# Mutating a minibinder against adenosylcobinamide-phosphate guanylyltransferase

The target is adenosylcobinamide-phosphate guanylyltransferase from Bacillales.

Target sequence: MHFVTGGYFNGKRNWVKENYTADQWISAYNNAALIEDDSLFSGSTVVLEGLEQWTKNLSEKMVLDEARVYLSRIFDRWLQWEKEDACRRLIIIGTDITKGIVPMEKADRNWRDLTGWVYQDLVTRCSRVDIIWYGLPQTIKGGDNK

Starting binder sequence: GSSEEEAEEEIAEIMAEEMMYALRMALRMLRNGGDIKKVMKAYRQIQKVFKKHKKHMKKENAKRVRELLKEVREELKKRQ

All structures and binding effects here are computational predictions, with no experimental measurements behind them.

1. The first mutant changes the binder's first helix: E to V at position 10, E to Y at 18 and A to L at 22. Binder E10 rests on target I101, and A22 on target W133 and Y134. Binder E18 hydrogen-bonds to target N10, forms a salt bridge with K99 and leans on W133. The combination is predicted to be strongly destabilizing for binding, so the starting design remains the baseline. No reliable bound structure emerges. Losing E18's charge and crowding position 22 are both possible causes.

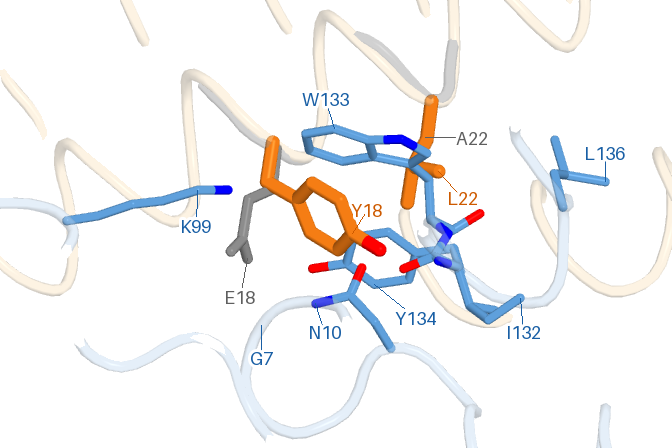
E to Y at 18 and A to L at 22, overlaid on the earlier pose near target N10, K99, W133 and Y134, with old side chains gray, new ones orange and target residues blue. Each close-up shows one of several predicted models, with close polar atoms joined by dashes; the discussion ignores those that don't recur across predictions.

2. Next is V to L at position 49, in the second helix, where valine only grazes target Y134. The model suggests this mutant binds worse, and it is dropped. Leucine does reach Y134, so the contacts leave the loss unexplained.

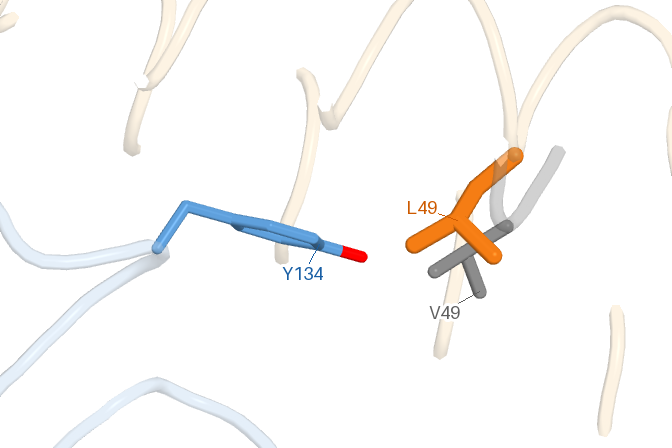
V to L at 49, beside target Y134.

3. This mutant has Y to H at position 21. The tyrosine lies against target W133 and Q138, hydrogen-bonding to the latter. The predicted hold is tighter, and H21 enters the baseline. Histidine hydrogen-bonds to both target residues while still resting on W133. Its compact ring, with two nitrogens, probably suits the spacing of these partners.

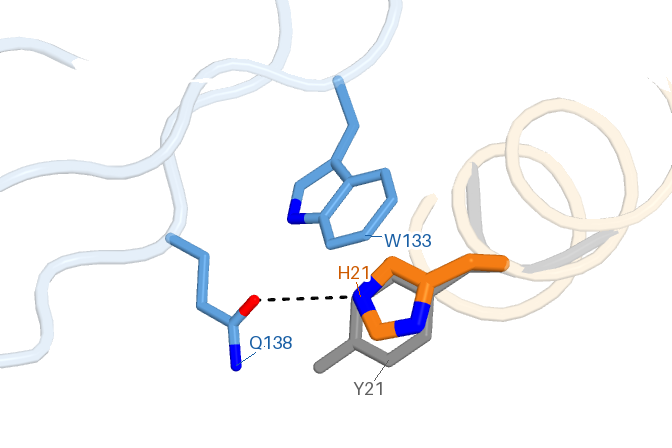
Y to H at 21, with target W133 and Q138.

4. Two mutations come together: I to Y at position 14, which brushes target K99, and M to A at 19, which sits on target Y134. The pair is computed to destabilize binding and is set aside. Binder Y14 spreads over target K99, G100 and I101, but A19 hardly reaches Y134. Nearby, binder I11 replaces E10 on target I101, K38 pairs with the target's E18, and A22 leaves W133. Reduced cover on the target's aromatic rings may outweigh the gains.

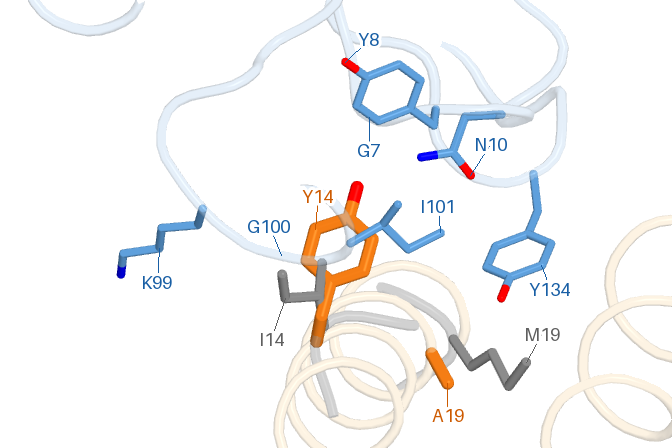
I to Y at 14 and M to A at 19, near target K99, G100, I101 and Y134.

5. Here the mutation is H to W at position 21, replacing the side chain that hydrogen-bonds to target W133 and Q138. The binder is expected to bind far worse, so histidine stays. Tryptophan still touches W133 but makes neither bond, and binder M25 loses its own contact with W133. The larger ring probably disturbs its neighbor while offering no well-placed polar atom.

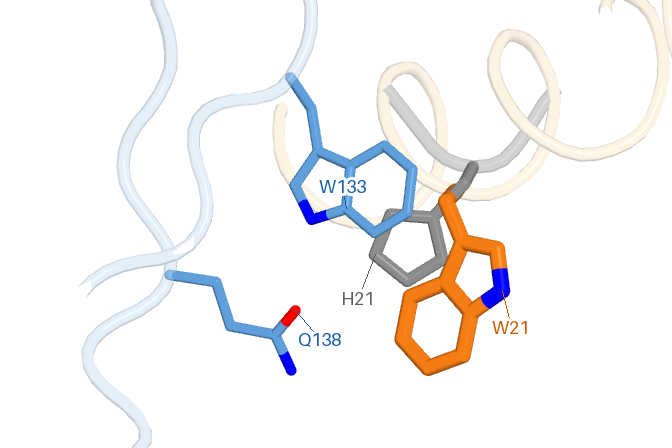
H to W at 21, with target W133 and Q138.

6. This mutant combines M to Q at position 25, V to M at 39 and A to R at 42. Binder M25 covers target W133, L136 and Q138, V39 skims L136, and A42 sits against Y134 and L136. The modelled hold is much looser, and the baseline stands. The binder finds no dependable placement. A polar glutamine and a long, charged arginine may suit this greasy patch poorly, though neither is tested alone.

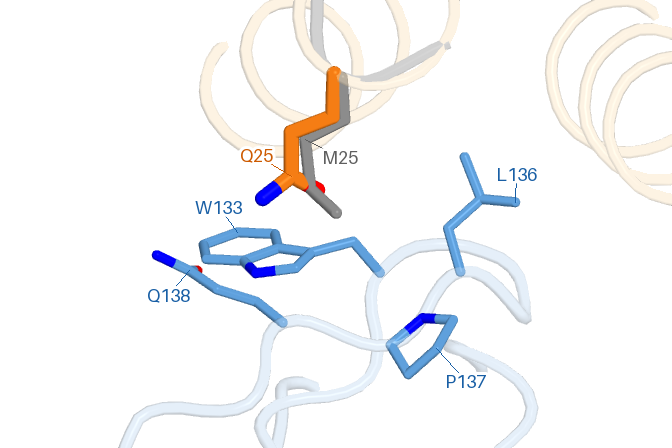
M to Q at 25, overlaid on the earlier pose near target W133, L136 and Q138.

7. Now come M to A at position 20, H to Y at 21 and Q to M at 45. Binder M20 has no lasting target contact, H21 bonds to target W133 and Q138, and Q45 rests on Y134. The predicted effect is roughly neutral, and the baseline is unchanged. Binder A20 stays uninvolved, Y21 keeps only the Q138 hydrogen bond, and M45 lies on Y134. Binder E10 and I14 pick up target G100 and K99, respectively. Since tyrosine alone fares worse than histidine, the other mutations may be compensating.

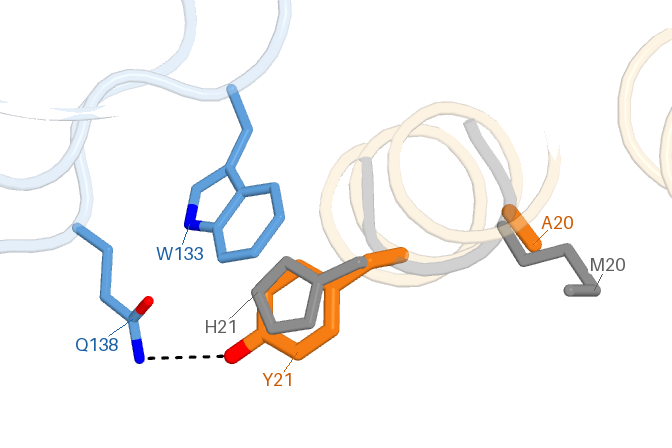
H to Y at 21 and M to A at 20, with target W133 and Q138.

8. The next mutant pairs Q to M at position 45 with I to V at 46, both second-helix residues that contact target Y134. It is predicted to bind better and becomes the baseline. Both new side chains stay on Y134, M45 also reaches target N10, and binder I14 settles against K99. Flexible, nonpolar methionine may wrap the ring better than glutamine, but the smaller valine could contribute too.

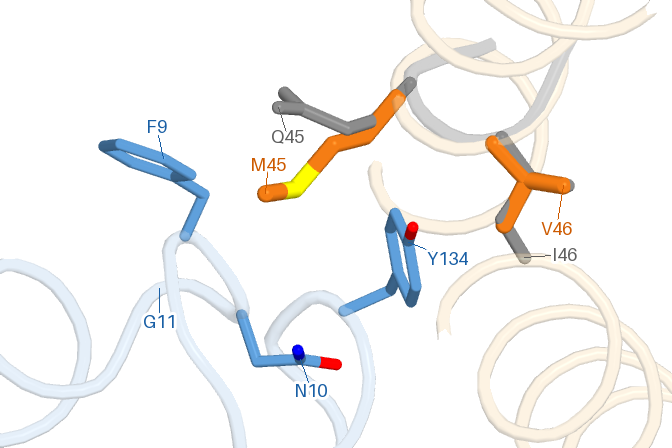
Q to M at 45 and I to V at 46, near target N10 and Y134.

9. A single mutation, E to R at position 18, reverses the charge of the residue that engages target N10, K99 and W133. The computed hold is far looser, and glutamate is retained. Arginine touches target G7 and W133 and forms a salt bridge with D96, but loses N10 and K99. Binder E10 also shifts from target I101 to V102, giving up a hydrogen bond to the I101 backbone. A positive charge near K99 is probably unwelcome, even with a new partner.

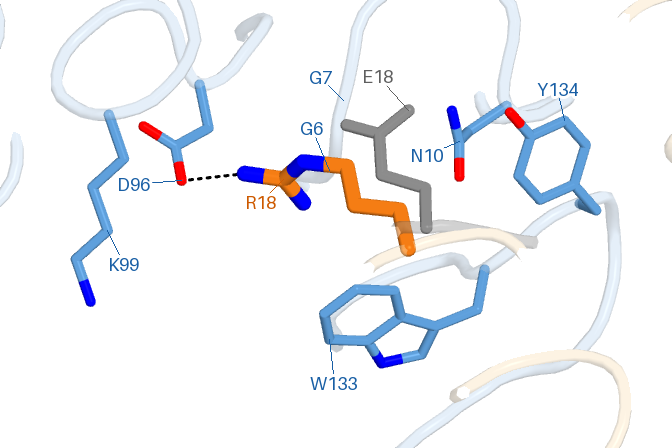
E to R at 18, among target G7, N10, D96, K99 and W133.

10. This mutant has A to W at position 22, where alanine nestles against target W133 and Y134. It is predicted to be strongly destabilizing for binding and is discarded. Tryptophan touches the same two rings, while binder I11 and M15 gain target Y8 and F9, and the M19 backbone bonds to Y134. However, binder E10 loses I101 and E18 loses its bond to N10. The bulky ring seems to lever the helix out of position.

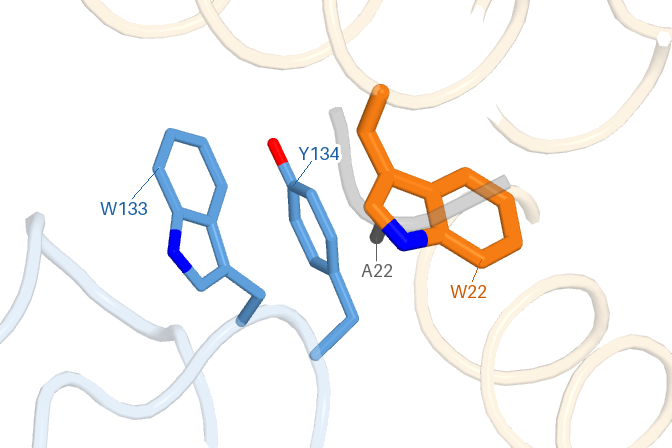
A to W at 22, against target W133 and Y134.

11. The mutations here are I to F at position 14, which contacts target K99 and G100, and M to R at 45, which contacts target N10 and Y134. Modelled binding is worse, so neither is kept. Binder F14 touches the same residues as isoleucine, while R45 retains only Y134. Binder E18 loses its salt bridge to K99, and E10 its bond to the I101 backbone. Those polar losses may explain the decline, and either mutation could cause them.

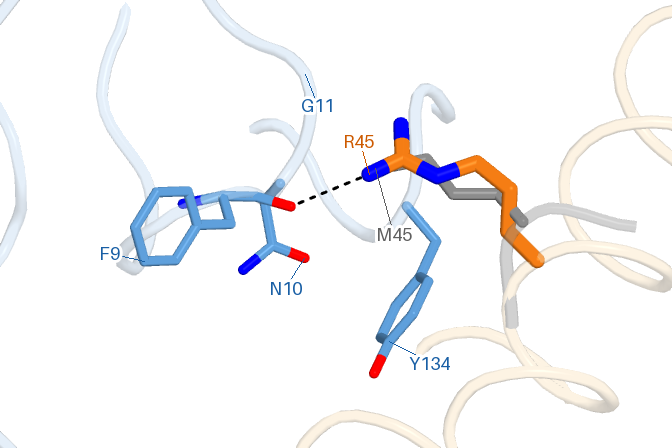
M to R at 45, near target N10 and Y134.

12. This mutant carries E to Q at position 10, H to E at 21 and A to S at 26. Binder E10 rests on target I101 and bonds to its backbone, H21 bonds to W133 and Q138, and A26 grazes L136. The expected hold is much looser, leaving the baseline in place. Binder Q10 scarcely meets I101, E21 touches W133 without either hydrogen bond, and S26 remains peripheral. Weakening two anchoring points at once is the likely cost.

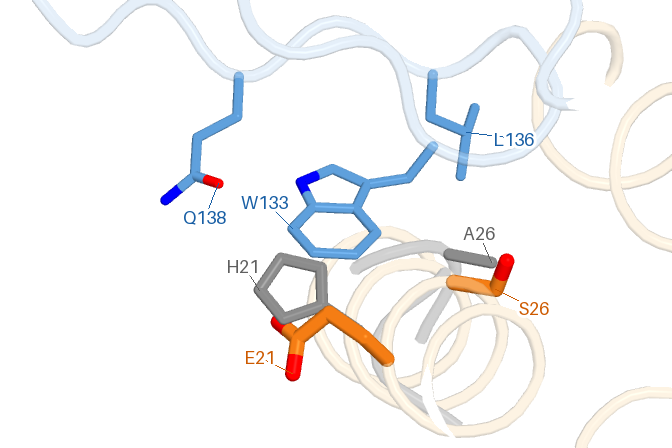
H to E at 21 and A to S at 26, near target W133, L136 and Q138.

13. Next come M to R at position 15, A to S at 42 and V to S at 49. Binder M15 only brushes target Y134, A42 sits on L136, and V49 rests on Y134. The set is predicted to stabilize binding, and all three join the baseline. Binder R15 hydrogen-bonds to the backbone of target Y8 and F9 and to Y134, lying against F9 and Y134. Binder S42 keeps L136 and bonds to the Y134 backbone, while S49 also bonds to Y134. Binder E18 gains contact with Y134 as M45 leaves N10. The mutations probably help by satisfying polar groups in two target loops, though their shares are unknown.

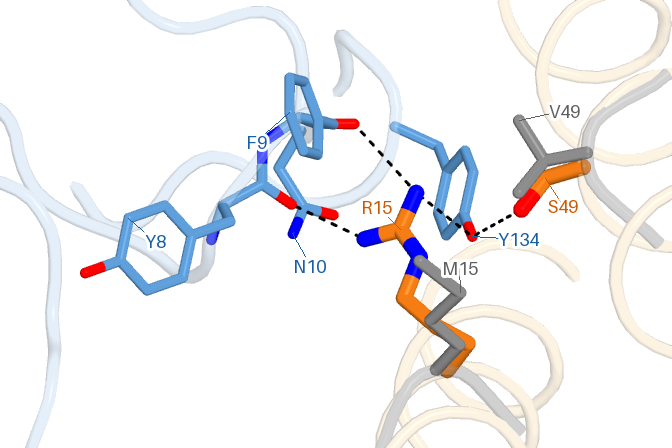
M to R at 15 and V to S at 49, with target Y8, F9 and Y134.

14. This mutant has I to Y at position 14, which touches target K99, and M to F at 25, which spans target W133, L136 and Q138. The model suggests it binds worse, and it is not adopted. Binder Y14 adds G100, F25 trades W133 for P137, and E18 slips off Y134. A rigid ring may follow this surface less well than methionine, although Y14 could also be responsible.

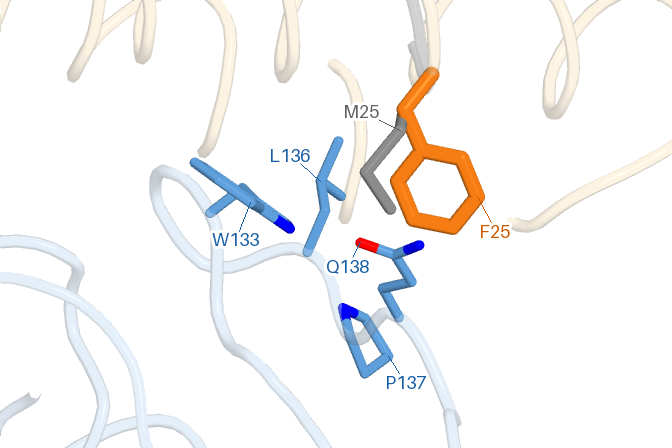
M to F at 25, near target W133, L136, P137 and Q138.

15. Three mutations arrive together: E to M at position 18, M to I at 19 and S to F at 42. Binder E18 engages target N10, K99, W133 and Y134, M19 lies on Y134, and S42 bonds to the Y134 backbone beside L136. The predicted hold is far looser, so the baseline stays. No convincing complex forms in the model. The new side chains cannot reproduce the polar bonds at 18 and 42, and phenylalanine may be too large.

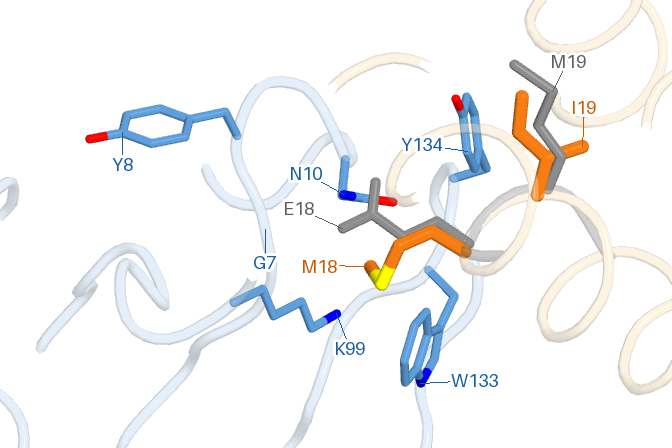
E to M at 18 and M to I at 19, overlaid on the earlier pose near target N10, K99, W133 and Y134.

16. The mutation here is K to L at position 38, where lysine makes glancing contact with target L136. It is computed to be about neutral for binding and is not carried forward. Leucine does settle against L136, but extra nonpolar contact at this edge apparently adds little.

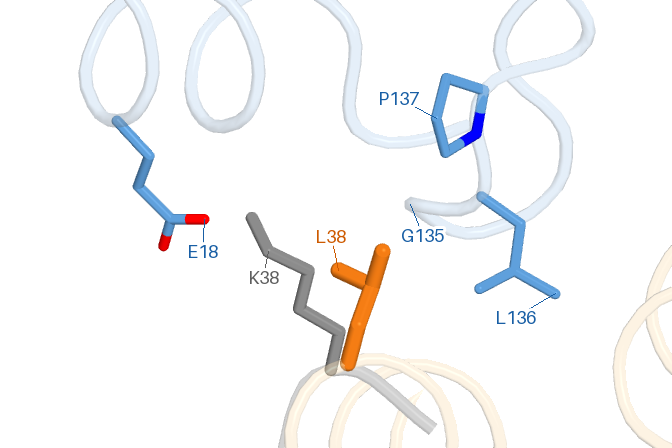
K to L at 38, beside target L136.

17. This mutant restores two starting residues, with R to M at position 15 and M to Q at 45. Binder R15 bonds to target Y8, F9 and Y134, and M45 rests on Y134. Predicted binding is worse, so R15 and M45 remain. Both restored residues only skim Y134, and binder E18 loses contact with it. This supports the value of the pair without separating their roles.

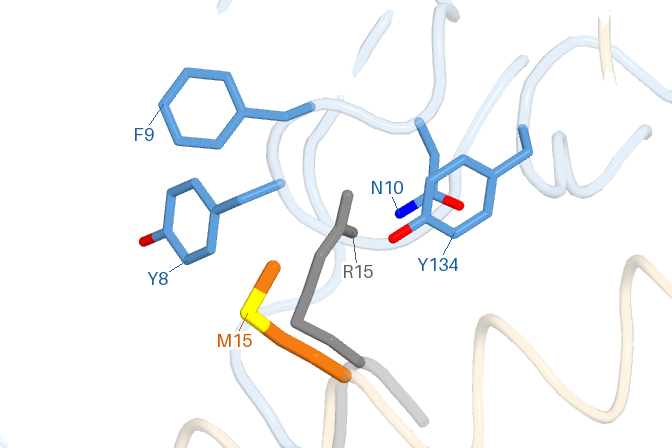
R to M at 15, with target Y8, F9 and Y134.

18. This mutant combines E to L at position 18, H to Y at 21 and V to A at 46. Binder E18 has polar bonds to target N10 and K99, H21 bonds to W133 and Q138, and V46 touches Y134. The modelled hold is much looser, and the baseline is kept. No trustworthy binding arrangement appears. Tyrosine at 21 is tolerated in earlier designs, so losing E18 is the stronger suspect, perhaps compounded by less cover on Y134.

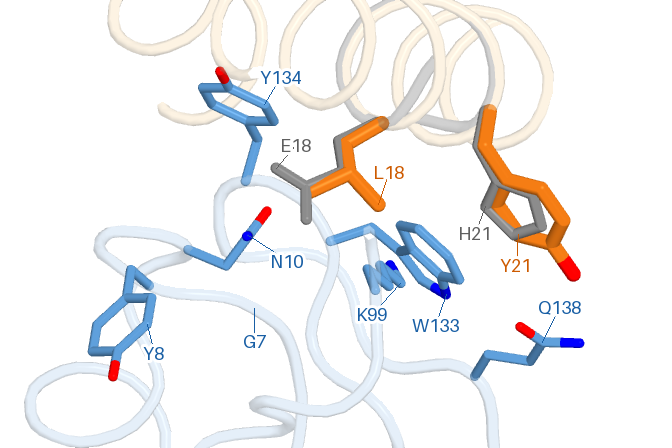
E to L at 18 and H to Y at 21, overlaid on the earlier pose near target N10, K99, W133 and Q138.

The best design overall is mutant 13, which carries R15, H21, S42, M45, V46 and S49. It is predicted to bind far better than the starting design, with a confidently modelled interface.

Final binder sequence: GSSEEEAEEEIAEIRAEEMMHALRMALRMLRNGGDIKKVMKSYRMVQKSFKKHKKHMKKENAKRVRELLKEVREELKKRQ

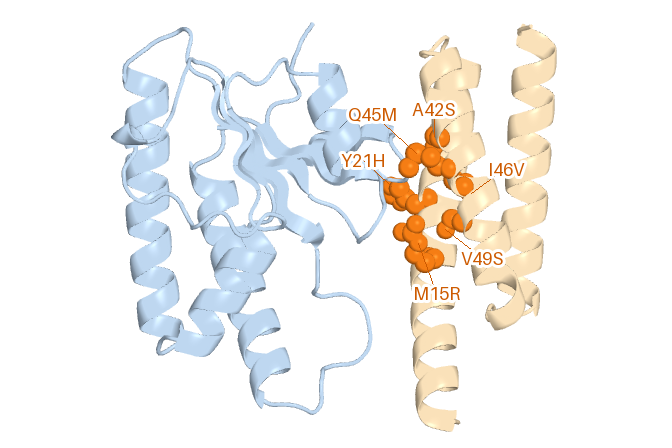
The final complex, with the target pale blue, the binder pale orange and side chains that differ from the start as orange spheres.

The predictions favor a binder that surrounds target W133, Y134 and L136 with modestly sized side chains and secures them with hydrogen bonds. On the first helix, they favor glutamate at 18 for target N10 and K99, histidine at 21 for W133 and Q138, and a small alanine at 22. Arginine at 15 bonds to the target's Y8 and F9 backbone, while methionines at 19, 25 and 29 supply flexible nonpolar cover. Binder E10 and I14 meet the target loop from K99 to I101.

On the second helix, the favored arrangement places serines at 42 and 49 to bond with target Y134, and methionine at 45 and valine at 46 to lie against it. Binder K41 pairs with the target's E18. Several of these preferences rest on grouped mutations or on contacts alone.

The clearest things to avoid are arginine at binder position 18 and tryptophan at 21 or 22. Every mutant lacking E18 is predicted to bind far worse, and aromatic rings at 14 or bulky residues at 42 appear only in losing combinations. Extra contact is no guarantee of better predicted binding, especially when it displaces existing polar bonds.